User: Which part of the target does this nanobody cover? The target is a cysteinyl-tRNA synthetase from Planctomycetia, the enzyme that joins cysteine to its tRNA, though the sequence may be only one of its domains. Both chains are numbered sequentially as shown.

Target sequence: MTTITEGALAFDFPEGWHAAKYDKWIFYLNHFQNVFGGAKGVDILAINPNRHLWLIEVKDYRARPRQKARQLVEEVAIKVRDSLAGLAAARLRATDSDEVKMANRALSCRDMKVVLHLEQPIKPTRLHPIEDVSKLIQKLKQLLRAIDFHPRVTNRSEGNQFGWEVREV

Starting nanobody: QVQLQESGGGLVQAGGSLRLSCAASGSIGKIYLMGWYRQAPGKLRELVAAINSRGITVYADSVKGRFTISRDNAKNTVYLQMNSLKAEDTAVYYCNAIAGTIYDTREYWGQGTQVTVSS

Folding the sequences together gives this model.
């Protein structure tokens, strides 16, 4: 079992998965975090036993103001695209051999899946309305159609349909 | 689990130097990445420097040439030599460690140490 922490959440991947916190790769920190004014990459990469690449972005708005829906979906789309470009670059140019191996493994996958893991407040307010998940999915599909025709938005309360478990830490 | 103990913070005049240390202890396991982040009041936490188990380093542009990160793998300890300090370096400095490998990562944070640079 592999565990990746992201803020107040822990993502538990079963045996046979390969998962990495992509935004902590040395290659990412050297070339993406300090260039172009900020980080452009998803939080977690995961590869299941069937060689599906999962690109996972985590947003936890339970205690913080959320972005507008347009800004959120555009940010996710940019992070997904830049992660794929970063994997292609890391395959050839990363100096850490584990990062090269993971990049090669990711780029040899049979399919790509995009997940926005979104935690929203249980009780909406005028200042913190809950966004309609179906509308987020529709907007993500439009921006990501060449990558994943069926992007998903999920949370802890929907159960984990994708093969990993998420718990609060 | 891993516990991080920072030391070496304090008050220093501009142009001066400080050396921060962070020792990782607890559960036996490989520490893939160790580094330093800083946070000034009202600002987001930002990366200062990091070094992996193979000695590959990264620095924020604002500290390149002035700060040097180094690591003693046998002691699971990371050091940050901070030279030519400026007022804008004033912040709480947090040690960060990524235990395991890139395939099995757990992130840990220290409690922070204050660095104050006076004019």
């Amino acid at each position: 079992m592999t565990t990746i922490t992201e803020g107040a959440l822990a993502f538990d991947f079963p045996e046979g998965w390969h998962a990495a916190k992509y935004d902590k790769w040395i290659f990412y920190l050297n070339h993406f975090q300090n260039v172009f004014g900020g980080a452009k990459g998803v939080d977690i990469l995961a590869i299941n036993p069937n060689r599906h690449l999962w690109l996972i972005e985590v947003k936890d708005y339970r205690a913080r103001p959320r972005q507008k829906a347009r800004q959120l979906v555009e940010e996710v789309a940019i992070k997904v695209r830049d992660s794929l470009a970063g994997l292609a670059a890391a395959r050839l140019r990363a100096t850490d051999s584990d990062e090269v191996k993971m990049a090669n493994r990711a780029l040899s996958c049979r399919d790509m899946k995009v997940v926005l893991h979104l935690e929203q407040p249980i009780k909406p307010t005028r200042l913190h309305p809950i966004e309609d998940v179906s509308k987020l999915i529709q907007k993500l599909k439009q921006l990501l159609r060449a990558i994943d025709f069926h992007p998903r938005v999920t949370n802890r309360s929907e159960g984990n349909q994708f093969g990993w478990e998420v718990r609060e830490v | 689990q891993v516990q991080l103990q920072e030391s070496g913070g304090g008050l220093v005049q501009a142009g001066g130097s400080l050396r921060l240390s962070c020792a990782a202890s607890g559960s036996i396991g490989k520490i893939y990445l160790m580094g330093w982040y800083r946070q000034a009041p009202g600002k987001l936490r930002e990366l200062v420097a990091a070094i992996n188990s193979r000695g590959i380093t990264v620095y924020a542009d604002s500290v390149k040439g002035r700060f040097t990160i180094s690591r003693d793998n046998a002691k699971n300890t990371v050091y940050l030599q901070m030279n030519s300090l400026k007022a804008e370096d004033t912040a709480v400095y947090y040690c960060n460690a990524i235990a395991g490998t890139i395939y099995d990562t757990r992130e840990y944070w220290g409690q922070g140490t204050q660095v104050t640079v006076s004019s």

Expert: The surface combines the target's N-terminal strand (Thr2 to Thr5), a neighbouring strand (His18 to Lys21), and helices containing Ile26 to Asn30 and Ser97 to Arg105. Its charge is uneven: Asp96, Asp98 and Glu99 make one area acidic, while Lys21, Lys24, Arg105 and Arg167 are basic. Trp25, Ile26 and Leu29 offer greasy surface. All structures and binding outcomes discussed here are computer predictions; none has been measured.

User: Start with CDR3, the nanobody's longest loop here. What happens in the Thr105Asn mutant?

Expert: The change is computed to be favorable, and it becomes the incumbent. The starting nanobody has no reliable modelled pose, so there are no earlier contacts to compare. In the mutant, the backbone of binder Asn105 hydrogen-bonds with the backbone of target Thr3. That contact doesn't directly involve the new side chain, so the reason for the gain stays open.

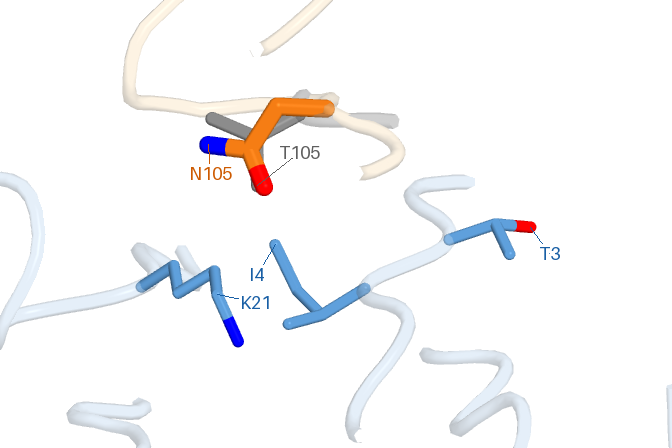
Thr105Asn in close-up, with the old side chain gray, the new one orange, and target residues Thr3, Ile4 and Lys21 blue. Each close-up shows one of several predicted models, with close polar atoms joined by dashes; only those that persist from model to model count as bonds in the text.

User: Now two changes together, both in CDR3: Ile102Phe and Asn105Ser. How does that mutant compare with the incumbent?

Expert: The modelled interface improves, and both changes are carried forward. Binder Ile102 rests against target Trp25, Asp98 and Glu99; Phe102 keeps those neighbours and adds Ala20 and Met102 of the target. Ser105 keeps the backbone pairing with Thr3 and extends it to Thr5. Elsewhere, binder Tyr103 now lies against His18 but loses a hydrogen bond to the backbone of Asp98, while Tyr32 and Thr57 each lose a hydrogen bond, to Glu99 and Asn30. The larger, aromatic Phe may help by covering more surface, but this pair alone cannot divide the credit.

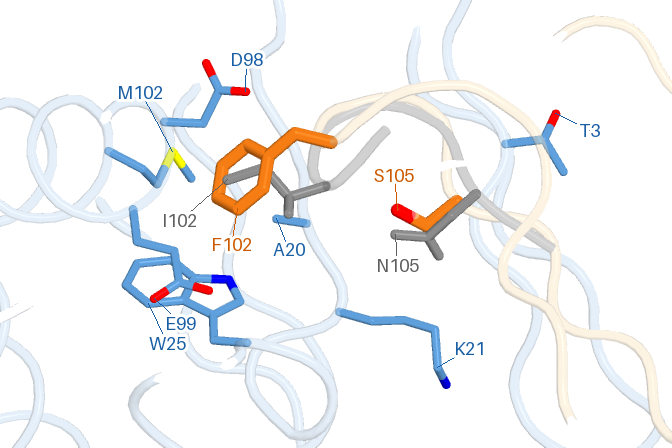
Ile102Phe and Asn105Ser beside target residues Thr3, Ala20, Lys21, Trp25, Asp98, Glu99 and Met102.

User: Arg54 is in CDR2, near the acidic patch. What does Arg54Lys do?

Expert: It is computed to be neutral, so the incumbent stays. Arg54 forms salt bridges with target Asp96 and Asp98. Lys54 keeps both, lies against Asp96 and adds a hydrogen bond to Ser97. The likely reason for the even result is that either side chain brings the positive charge this acidic patch suits.

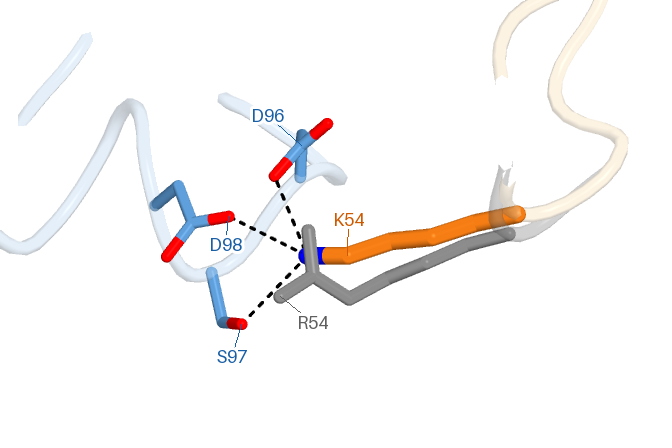
Arg54Lys beside target residues Asp96, Ser97 and Asp98.

User: Back in CDR3, what about Asp104Ser, which removes a negative charge?

Expert: This change makes no real difference in the predictions, and the incumbent keeps Asp104. The Asp side chain hydrogen-bonds to the backbone of target Thr3, and the Ser side chain does the same. The shared hydrogen bond probably matters more here than the charge.

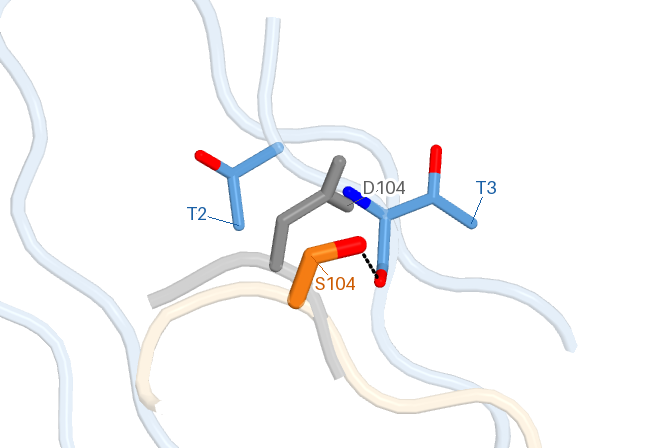
Asp104Ser beside target residues Thr2 and Thr3.

User: The next mutant combines Leu33Met in CDR1 with Asn96Arg at the start of CDR3. What is its outcome?

Expert: The pair is computed to be strongly unfavorable and is dropped. Leu33 rests on target Lys24 and Ile26, and Met33 keeps both while reaching Leu29. Asn96 hydrogen-bonds to Lys24; Arg96 instead forms a salt bridge with Asp23 but sits near the positive charge of Lys21. Lys24 also loses a hydrogen bond from binder Tyr37 and a salt bridge from Glu107, though it gains contacts with Tyr32 and the backbone of Phe102. Adding positive charge beside target lysines is a plausible cause, but the two changes are not tested apart.

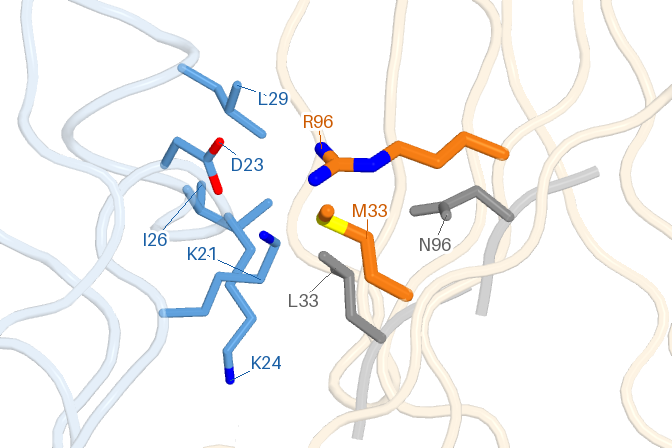
Leu33Met and Asn96Arg beside target residues Lys21, Asp23, Lys24, Ile26 and Leu29.

User: What about Ile98Leu, a CDR3 swap between two greasy side chains of equal size?

Expert: It is computed to be favorable, and Leu98 joins the incumbent. Ile98 touches target Lys24, whereas Leu98 lies against both Lys21 and Lys24. The different branching of Leu may let it cover more of the carbon-rich stretches of these lysines.

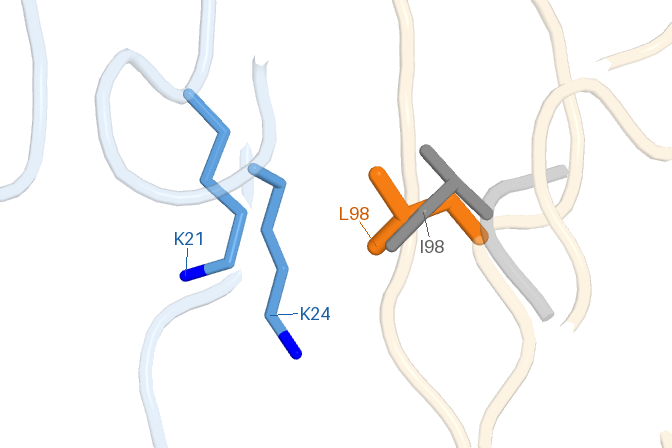
Ile98Leu beside target residues Lys21 and Lys24.

User: With Leu98 in place, how does Arg54Lys fare?

Expert: Neither better nor worse, by the predictions, so Arg54 remains in the incumbent. The salt bridges to target Asp96 and Asp98 are present with either residue, and Lys54 again touches Asp96 and hydrogen-bonds to Ser97. Equal charge remains the simplest explanation, and the extra contacts bring no visible benefit.

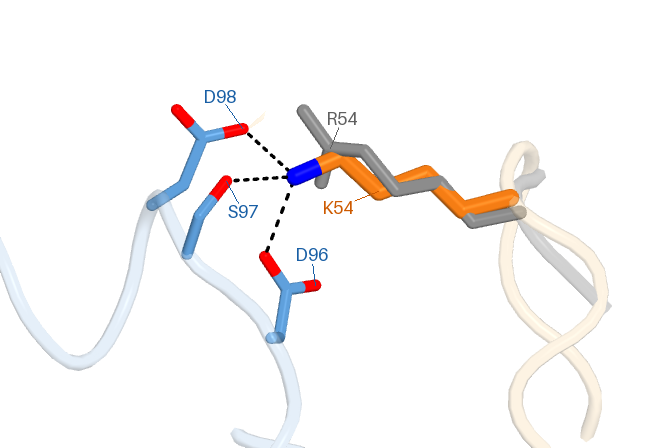
Arg54Lys, now alongside Leu98, with target residues Asp96, Ser97 and Asp98.

User: Consider two more CDR3 changes made together, Leu98Phe and Tyr103Leu. What does the model say?

Expert: The modelled interface deteriorates sharply, and the incumbent stands. Before the change, Leu98 covers target Lys21 and Lys24, while Tyr103 lies against His18 and hydrogen-bonds to Arg105. The mutant has no pose reliable enough to read new contacts from. Leu103 cannot supply a side-chain hydrogen bond as Tyr can, which may contribute, but the bulkier Phe98 could equally be at fault.

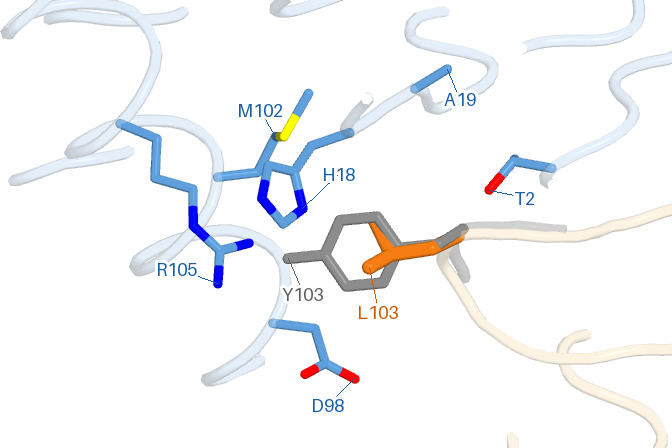
Tyr103Leu, from the mutant that also carries Leu98Phe, beside target residues Thr2, His18, Ala19, Asp98, Met102 and Arg105.

User: Next, Arg54His in CDR2 comes with Glu107Trp in CDR3. What is the result?

Expert: This mutant is computed to be strongly unfavorable, so neither change is kept. In the incumbent, Arg54 pairs with target Asp96 and Asp98. Glu107 forms salt bridges with Lys21 and Lys24, and its backbone hydrogen-bonds to Thr5, although its charge also lies near that of target Glu6. The mutant's pose is again too uncertain to interpret. Trp lacks the negative charge that suits the lysines, and His is usually a weaker positive partner than Arg, so either change could contribute.

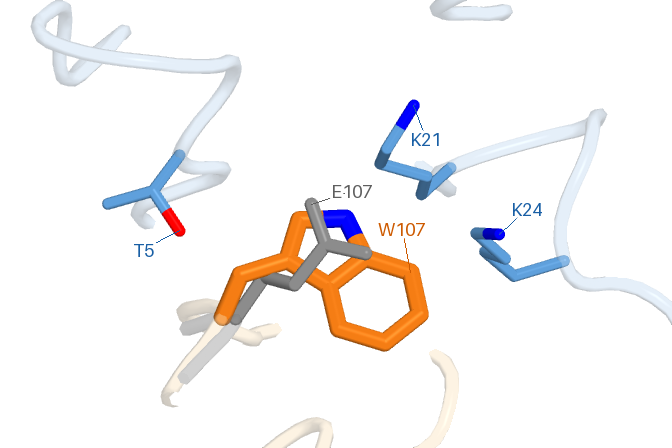
Glu107Trp, from the mutant that also carries Arg54His, beside target residues Thr5, Lys21 and Lys24.

User: Leu33 in CDR1 can also be changed alone. What does Leu33Ile do?

Expert: It is computed to be unfavorable, and the incumbent keeps Leu33. Leu33 rests firmly on target Lys24 and Ile26, while Ile33 only grazes them. Both side chains are greasy and equal in size, so the difference probably lies in shape: Ile branches closer to the backbone and may reach less well.

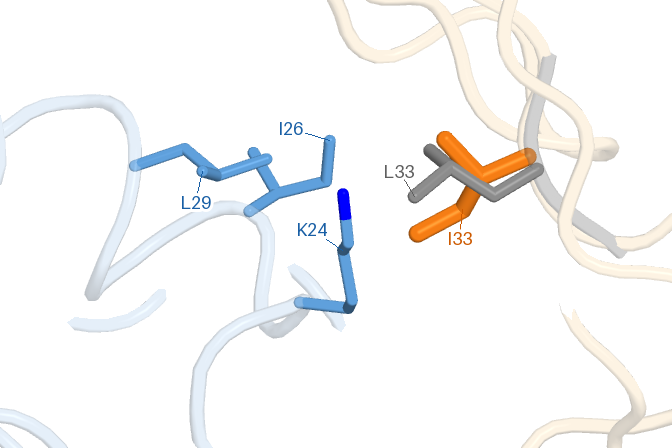
Leu33Ile beside target residues Lys24, Ile26 and Leu29.

User: How does Asp104Ser look against the current incumbent?

Expert: The predictions put it level with the incumbent, which is unchanged. Asp104 touches target Thr2 and hydrogen-bonds to the backbone of Thr3, and Ser104 preserves both contacts. Binder Arg106 now comes near target Arg167, a pairing of like charges, but without a visible overall penalty. As before, a polar side chain that keeps the Thr3 bond seems to be enough.

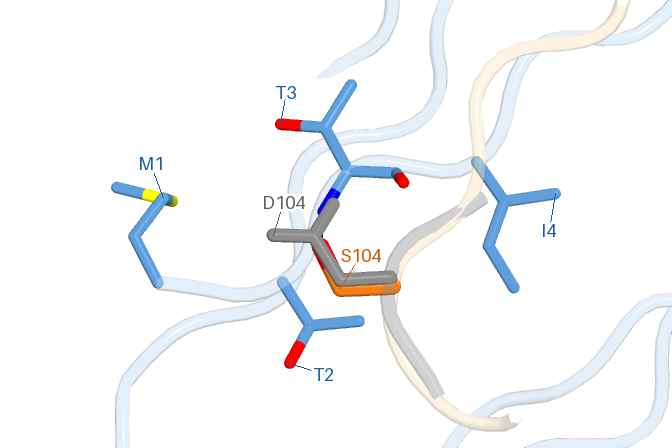
Asp104Ser, now alongside Leu98, with target residues Met1, Thr2, Thr3 and Ile4.

User: Phe102Tyr adds only a hydroxyl group to the CDR3 aromatic ring. How does that mutant do?

Expert: It is computed to be strongly unfavorable, and Phe102 stays. Phe102 lies against target Ala20, Trp25, Asp98, Glu99 and Met102; Tyr102 holds no steady contact with the target. Binder Ser105 also loses its backbone pairing with Thr3, while Ile56 gains contact with Thr95. The added polar group may be poorly accommodated where Phe sits among Ala20, Trp25 and Met102.

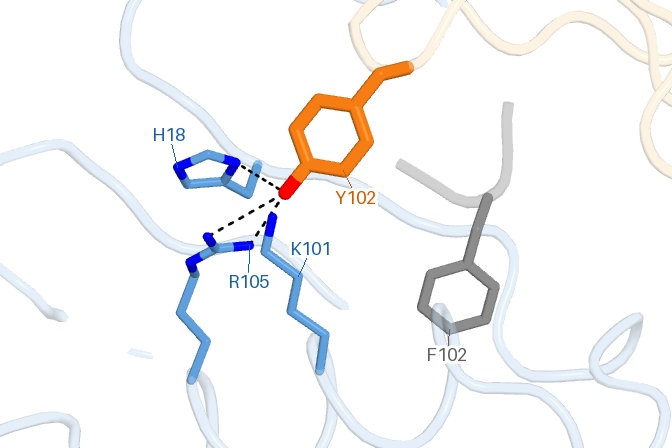
Phe102Tyr, with the old binder laid onto the new pose, beside target residues His18, Lys101 and Arg105.

User: Position 105 currently holds Ser. What does Ser105Asn do?

Expert: The modelled interface improves, and Asn105 enters the incumbent. The listed contacts don't explain why: both residues pair through their backbones with target Thr3 and Thr5. Meanwhile Tyr32 loses a hydrogen bond to Asp96, and binder Arg106 sits near Arg167. Since Asn is preferred to Ser here, Phe102 looks the likelier source of the gain in the earlier double mutant, though that comparison predates Leu98.

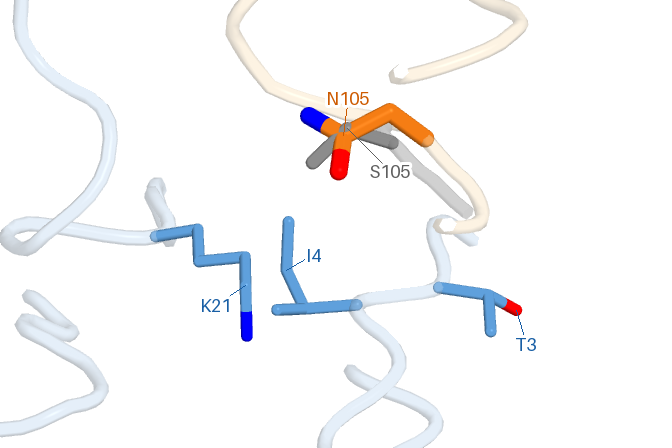
Ser105Asn beside target residues Thr3, Ile4 and Lys21.

User: Does Arg54Lys behave differently now that Asn105 is present?

Expert: No; it is computed to be neutral, and the incumbent retains Arg54. Lys54 preserves the salt bridges to target Asp96 and Asp98, with the same added contacts to Asp96 and Ser97. Binder Tyr32 also regains its hydrogen bond to Asp96, without an overall gain. The preserved positive charge again fits the even result.

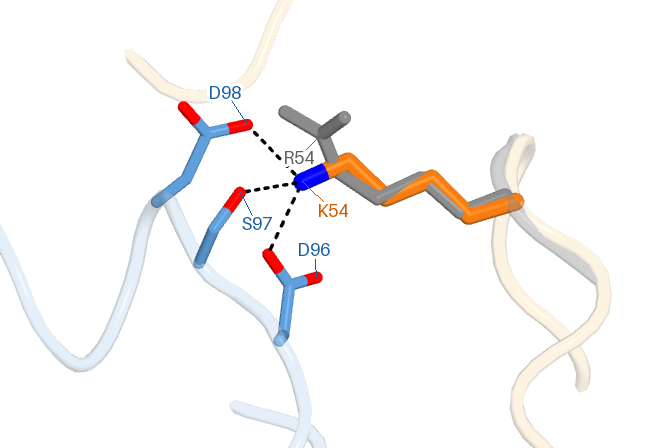
Arg54Lys, now alongside Asn105, with target residues Asp96, Ser97 and Asp98.

User: And Thr57Ile, a swap from polar to greasy in CDR2?

Expert: The predictions show no meaningful change, so Thr57 stays. Thr57 only brushes target Ile26, and Ile57 has no lasting contact with the target. A side chain at the margin of the interface probably has little influence either way.

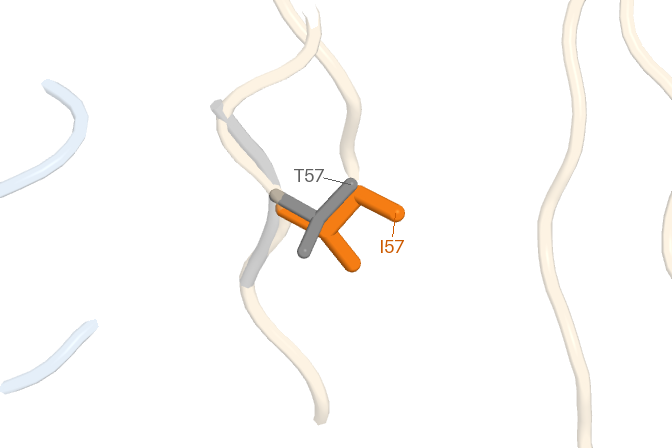
Thr57Ile in close-up, where no target residue is close enough to be drawn.

User: Which design is the overall best, then?

Expert: It is the incumbent formed by Ser105Asn. Relative to the starting nanobody, it carries Ile98Leu, Ile102Phe and Thr105Asn, and its modelled interface is far better than the start's, with a pose the model now supports confidently.

Final nanobody: QVQLQESGGGLVQAGGSLRLSCAASGSIGKIYLMGWYRQAPGKLRELVAAINSRGITVYADSVKGRFTISRDNAKNTVYLQMNSLKAEDTAVYYCNALAGTFYDNREYWGQGTQVTVSS

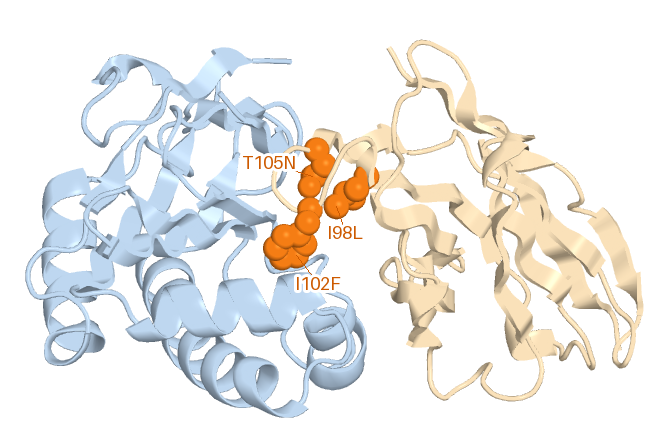
The whole final complex, with the target pale blue, the binder pale orange, and side chains that differ from the start shown as orange spheres.

User: What does this target want from a binder?

Expert: The predictions favor a CDR3 that carries most of the interface. Position 102 wants a greasy aromatic: Phe covers Ala20, Trp25 and Met102, and Tyr fares far worse. Position 98 favors Leu over Ile against Lys21 and Lys24; Phe there is doubtful, having been tried only alongside Tyr103Leu. Position 105 favors Asn over Ser or the original Thr, for reasons the contacts don't reveal, while its backbone pairs with the N-terminal strand. Position 104 accepts Asp or Ser, since either reaches the backbone of Thr3.

Outside CDR3, position 33 favors Leu over Ile, and position 54 needs a positive charge facing Asp96 and Asp98, from Arg or Lys alike. Thr57 has little influence.

Some advice is less certain because the changes came in pairs. It seems prudent to keep Glu107 facing the lysines, Tyr103 near His18 and Arg105, and Asn96 beside Lys24. The things to avoid are extra positive charge near Lys21 and Lys24, loss of positive charge near the acidic patch, and polar additions to the ring at position 102. Asn52, Ile56 and Val58 in CDR2 also touch the target in the final model, but no change tests them, so their importance remains open.